Scientist: The target is cytochrome c from Vibrio, with this sequence: MRKLIITLLLPVSLTSMAAGFESDIKARQDAFSGIKDNVEMVGEMLESGKFDWAKLETYGSALTQHASVLENHFPEGSQAGSDAKAAIWKNYDKFSMGLEKLNTGFNTFYTAAKAQDQAALVAGFKDATGTCKACHRKFRAK

The starting design is a 90-residue helical minibinder: SPEAERLRLFERMVINSQRMMARIQRMMQEEEPKVEYVLMSFNKLQQNLAQLEELYRDSENEEVQRIAREVRRRIEILRRAVREFVEENR

The predicted pose of the binder on its target:
Amino acid sequence: MRKLIITLLLPVSLTSMAAGFESDIKARQDAFSGIKDNVEMVGEMLESGKFDWAKLETYGSALTQHASVLENHFPEGSQAGSDAKAAIWKNYDKFSMGLEKLNTGFNTFYTAAKAQDQAALVAGFKDATGTCKACHRKFRAK
Amino acid sequence: SPEAERLRLFERMVINSQRMMARIQRMMQEEEPKVEYVLMSFNKLQQNLAQLEELYRDSENEEVQRIAREVRRRIEILRRAVREFVEENR
């Protein structure tokens, strides 16, 4: 295996800001709420069988934005006052991989919406929503 | 303030990028490595770098600029390692 030294990317002591984690908690709650709302709208459209490709592009753009923001807002210590389980930070590699799978699924969905590719759209949506359910079960207290 | 929030986000993104690079390295060293997951994680890391660079584009903070350049440099090193890994695990 190649030797890649990653041990000290940053001793940058971003002086630990004494500010609490309230902005991180709000940001991830808003992102999850946005994902939920857009997933519901896509699901209704798929069930109807009537595909409005302009709306699907809008939903896809929102979904990818929310997913990309989400991963940055789980700093260590930010569990208190939130719905997040401690398991997130105990199993952070697995949690982070789940967020990456979610991001990939929503990007596949968004790309398919832009291309008006129904088969790819449905596949990307199913992959993303499957990831949502698994993450909810493992990492959210509700 | 907007500036404080942006700096906090920068810090979060740097820390997250460091975690991702470390995880990708560990994944490539596994006995039965999963090439798809390495590529997925590396693609997400490249997205993070693009967002990080956009965030600091006009920053006057020399330390922020130095840190962003170092993150880019390390991701480029990792890119070569990932390319070799993919070729070795064809």

Where does it sit?

Colleague: Its first two helices lie against a helical face that includes target E71, D93 and E100, while helices 1 and 3 meet the target's N-terminal stretch. None of these binders has been made or assayed; structures and outcomes alike are computed. Each mutant builds on, and is compared with, the best design so far, the incumbent.

Scientist: Is N48D, in helix 2, harmful or helpful?

Colleague: Helpful, by prediction, so it is carried forward. The asparagine hydrogen-bonds to target E71, whereas the aspartate only grazes target S68. Elsewhere, binder R8, E11 and R12 gain contacts with target G20, V12 and D24, respectively. The local change alone doesn't explain the improvement.

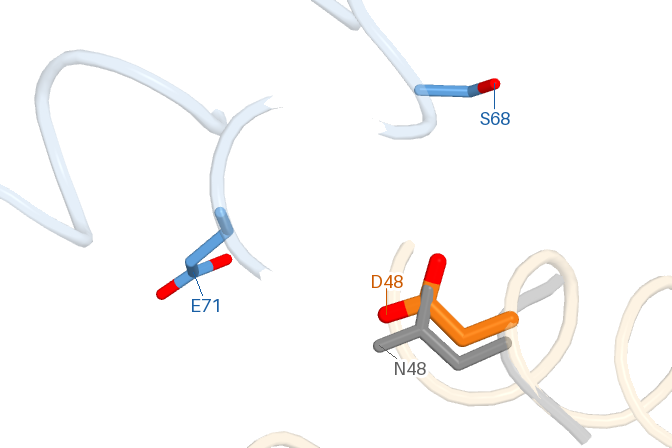
N48D near target S68 and E71, with the old side chain gray, the new one orange and target residues blue. Dashes in these pictures mark polar contacts in a single prediction; a bond that most other predictions lack is treated as absent in the text.

Scientist: Which direction does binding move with S41H?

Colleague: Sharply downward, in the model. This helix 2 serine hydrogen-bonds to target E100, and the mutant has no reliable placement. A ring may be too bulky where a small hydroxyl fits.

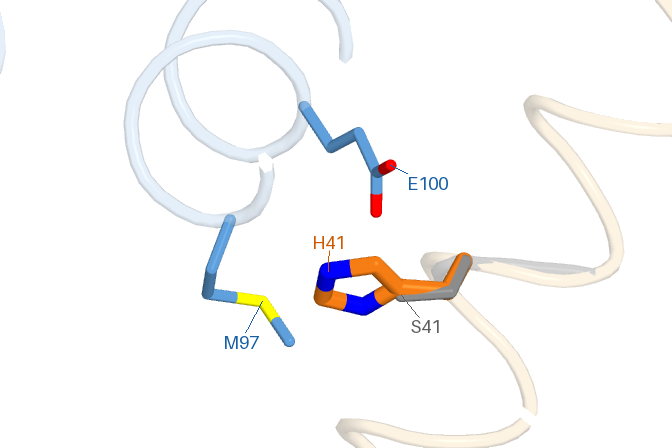
S41H overlaid on the earlier pose, with target M97 and E100.

Scientist: Does Q18Y impair binding to the target?

Colleague: Yes, predicted binding is severely impaired. In helix 1, the glutamine rests against target L9 and L10 and hydrogen-bonds to the latter's backbone. Tyrosine leaves the complex uncertain, perhaps because it cannot replace that flexible amide.

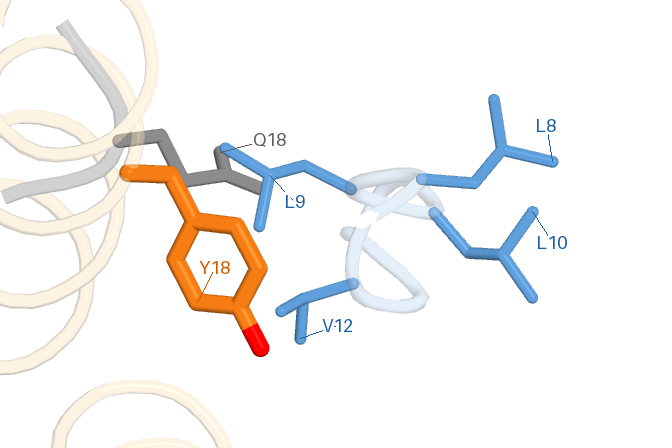
Q18Y beside target L8, L9, L10 and V12.

Scientist: Is R74L, in helix 3, harmful or helpful?

Colleague: Harmful, the prediction says. Leucine keeps arginine's contacts with target I6 and L10 but loses both the packing and the backbone hydrogen bond at target L8. Binder Q25 gains a bond to the target I6 backbone, apparently too little compensation.

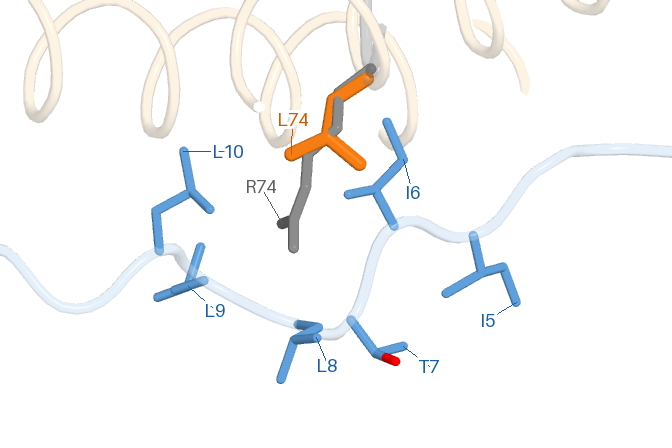
R74L along target residues I5 through L10.

Scientist: Which way does binding move with R23I?

Colleague: Steeply downward, as computed. From helix 1, the arginine touches target D93, hydrogen-bonds to target S96 and forms a salt bridge with target E100. Isoleucine offers neither charge nor a side-chain hydrogen bond, which may be why no dependable pose emerges.

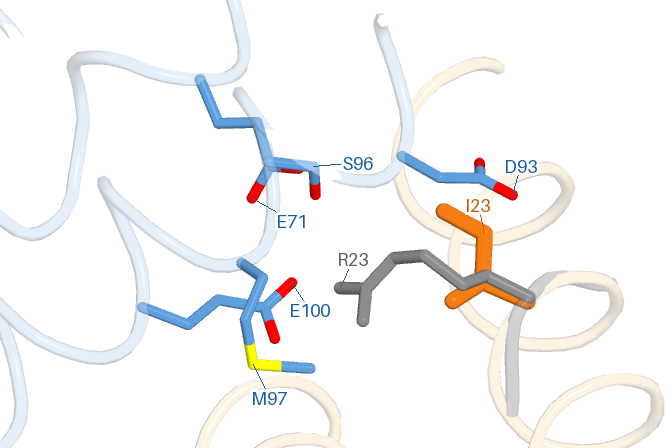
R23I overlaid on the earlier pose, with target D93, S96 and E100.

Scientist: Does R19E impair binding?

Colleague: Yes, greatly, according to the model. This helix 1 arginine lies against target Y92, and the mutant cannot be placed with confidence. Glutamate is shorter and negative, probably a poor match for an aromatic ring on an acidic face.

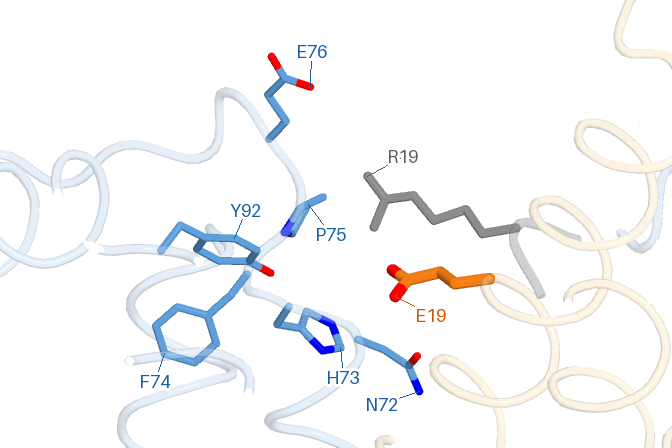
R19E near target P75, E76 and Y92.

Scientist: Is E87R harmful or helpful?

Colleague: Helpful, as predicted, and it joins the incumbent. Neither residue at this helix 3 position makes lasting contact with the target, and binder I15 and R74 each lose an interaction. The contacts don't account for the gain, though longer-range attraction to the acidic face is conceivable.

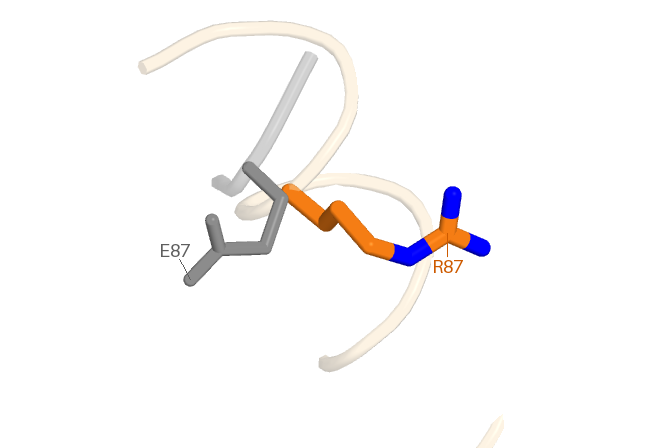
E87R, with no target residue close enough to draw.

Scientist: Which direction does binding take with M20N, in helix 1?

Colleague: Downward, in the prediction. Methionine's packing against target E71 becomes a hydrogen bond, while binder Q51 loses a bond to target S68. Asparagine may be too short to fill the space well.

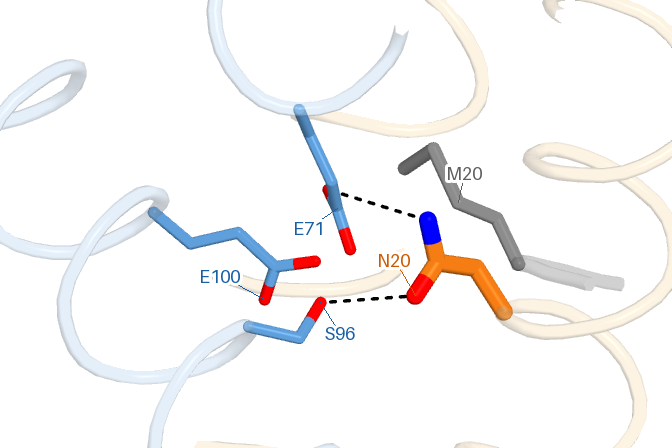
M20N with target E71, S96 and E100.

Scientist: Does R26Y weaken binding?

Colleague: Yes, the expected loss is large. The helix 1 arginine forms a salt bridge with target D93, which neutral tyrosine cannot do. The mutant finds no convincing pose, suggesting that this charge pair helps anchor the binder.

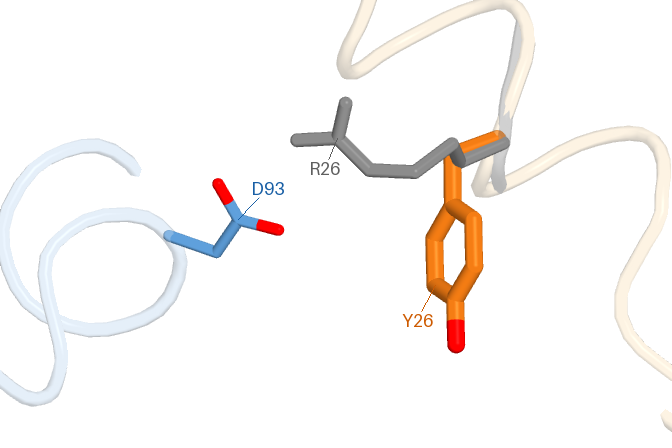
R26Y overlaid on the earlier pose, beside target D93.

Scientist: Does A81I harm or help?

Colleague: It harms modelled binding badly. The helix 3 alanine sits against target L4, whereas isoleucine meets target I5 instead. The larger, branched side chain may displace the target's N-terminal stretch.

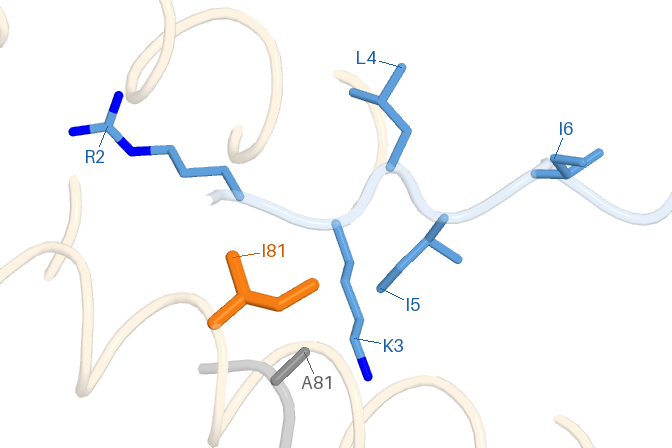
A81I along target residues R2 through I6.

Scientist: Where does binding go with M20K?

Colleague: Upward, by prediction, making this mutant the incumbent. Where methionine simply leans on target E71, lysine forms salt bridges with target E71 and E100 and hydrogen-bonds to target S96. It plausibly keeps the reach that asparagine lacks while adding a complementary charge. Binder L9, R12 and M13 also gain contacts with target N72, although binder N16 loses its bond there.

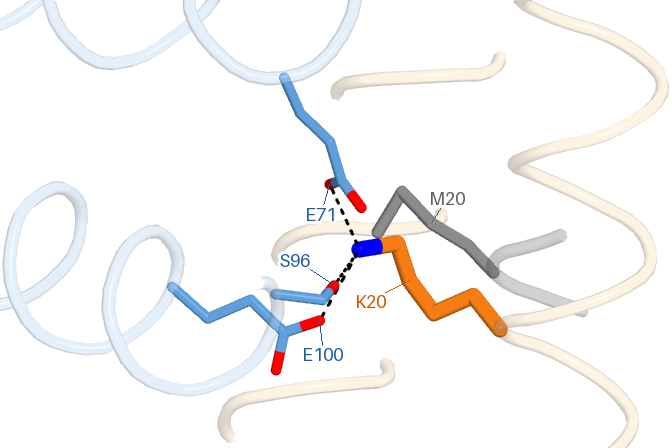
M20K with target E71, S96 and E100.

Scientist: Does E62P impair binding?

Colleague: No; predicted binding is left about the same, and the incumbent stays. Neither residue at this helix 3 position steadily touches the target. Proline often disrupts helices but seems tolerated here.

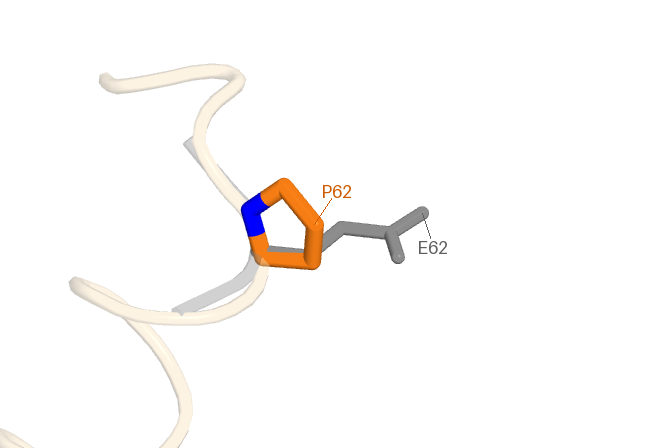
E62P with the old binder overlaid on the new pose and no target residue nearby.

Scientist: Is N16W, in helix 1, harmful or helpful?

Colleague: Very harmful, in the model. Tryptophan retains the hydrogen bond to the target E71 backbone and adds packing against target Y92. However, binder L9 loses target N72, and binder K20 loses its bond to target S96. The big ring may unsettle its neighbours.

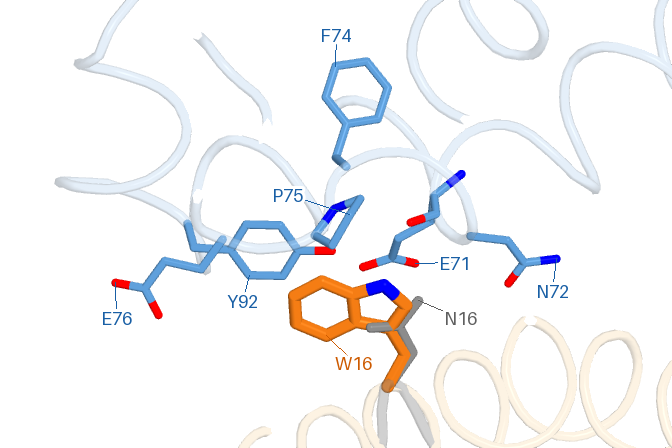
N16W in the new pose, near target E71, N72 and Y92.

Scientist: Which direction does binding move with R23N?

Colleague: Far downward, as computed. Arginine engages target D93, S96, M97 and E100, while asparagine merely brushes target D93. Together with the isoleucine mutant, this suggests that neither polarity nor hydrophobicity substitutes for a long, positive side chain.

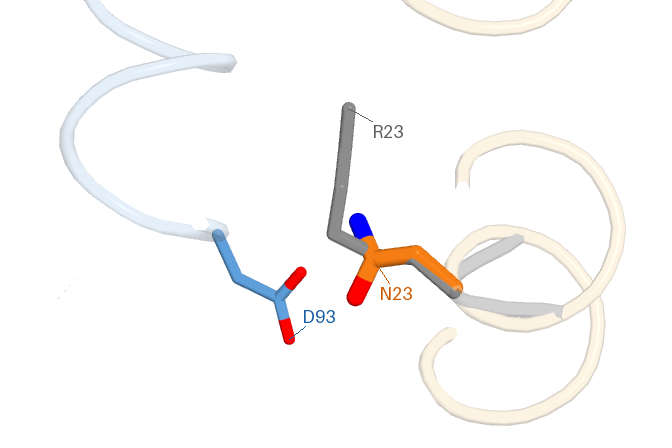
R23N in the new pose, beside target D93.

Scientist: Does K44T, in helix 2, impair binding?

Colleague: Yes, it is predicted to. Lysine lies against target S68, E100 and N103 and hydrogen-bonds to the target S68 backbone. Threonine keeps only the contact with target E100, presumably for lack of reach. Binder L9 and R12 also lose contacts with target N72.

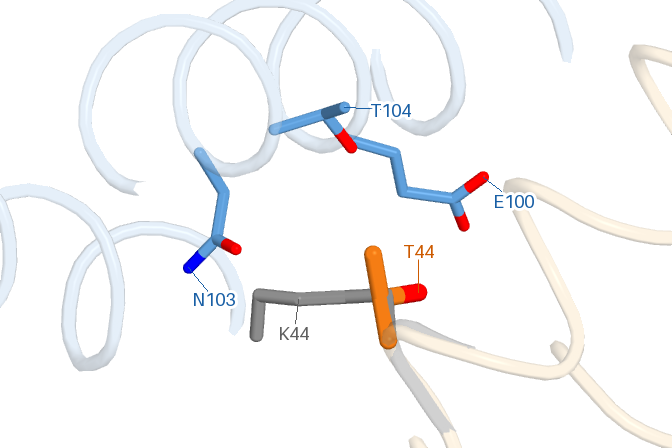
K44T in the new pose, with target E100, N103 and T104.

Scientist: Is M40E harmful or helpful?

Colleague: Strongly harmful, by prediction. The helix 2 methionine nestles against target E100 and K101, and with glutamate no trustworthy arrangement appears. Replacing a nonpolar contact with a negative charge beside target E100 probably brings repulsion.

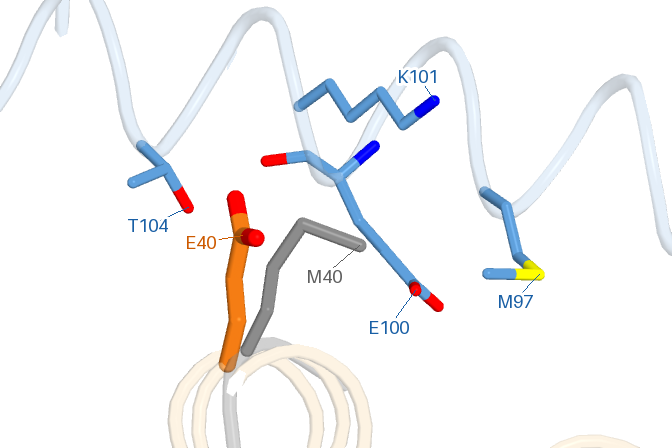
M40E overlaid on the earlier pose, with target M97, E100 and K101.

Scientist: Which way does binding go with Q51W?

Colleague: Downward, in the model. This helix 2 glutamine hydrogen-bonds to target N72 and to both backbone and side chain of target S68. Tryptophan trades those bonds for packing against target S68 and V69, seemingly a poor exchange on this polar patch.

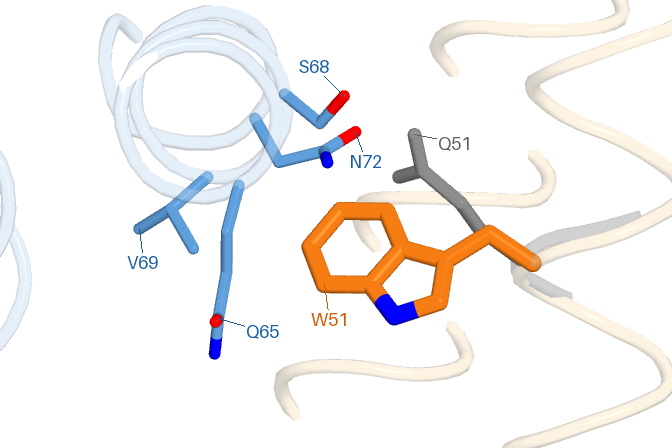
Q51W in the new pose, near target S68, V69 and N72.

Scientist: Does E5R impair binding?

Colleague: No; computed binding is essentially intact, and the mutation is not kept. Early in helix 1, either residue only skims target S23, which may be why reversing the charge matters little.

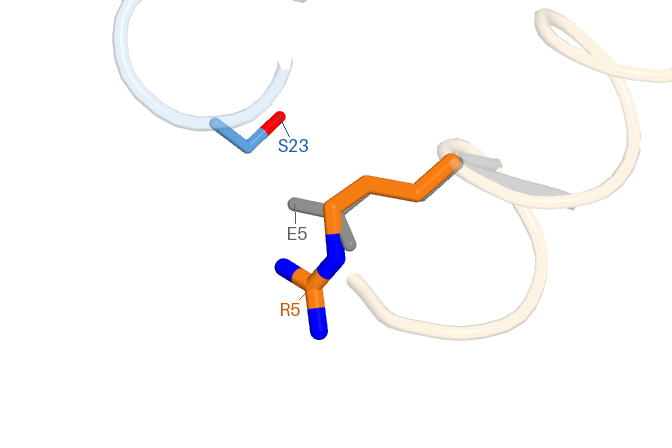
E5R in the new pose, beside target S23.

Scientist: Which design is best overall?

Colleague: N48D/E87R/M20K, whose predicted binding is far better than the starting design's and whose interface is modelled with confidence. Its sequence is: SPEAERLRLFERMVINSQRKMARIQRMMQEEEPKVEYVLMSFNKLQQDLAQLEELYRDSENEEVQRIAREVRRRIEILRRAVREFVRENR

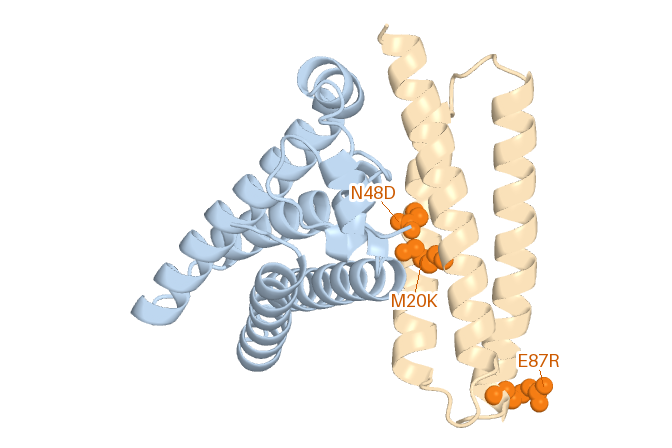
The final complex, with the target pale blue, the binder pale orange and the side chains of N48D/E87R/M20K as orange spheres.

Scientist: What does this target want from a binder?

Colleague: The predictions favor long, positive side chains on helix 1 facing the target's acids: binder K20 between target E71 and E100, binder R23 reaching target S96 and E100, and binder R26 paired with target D93. Binder R19 adds packing against target Y92.

On the binder's helix 2, they favor nonpolar M40, small polar S41, long K44 and hydrogen-bonding Q51. Binder R74 is preferred over leucine, and binder D48 and R87 help for reasons the contacts leave unclear.

They argue against removing those positive charges, putting acids at binder positions 19 or 40, or adding bulk at binder positions 16, 18, 41, 51 or 81. On this face, reach and matching charge appear to count for more than a larger side chain's extra surface.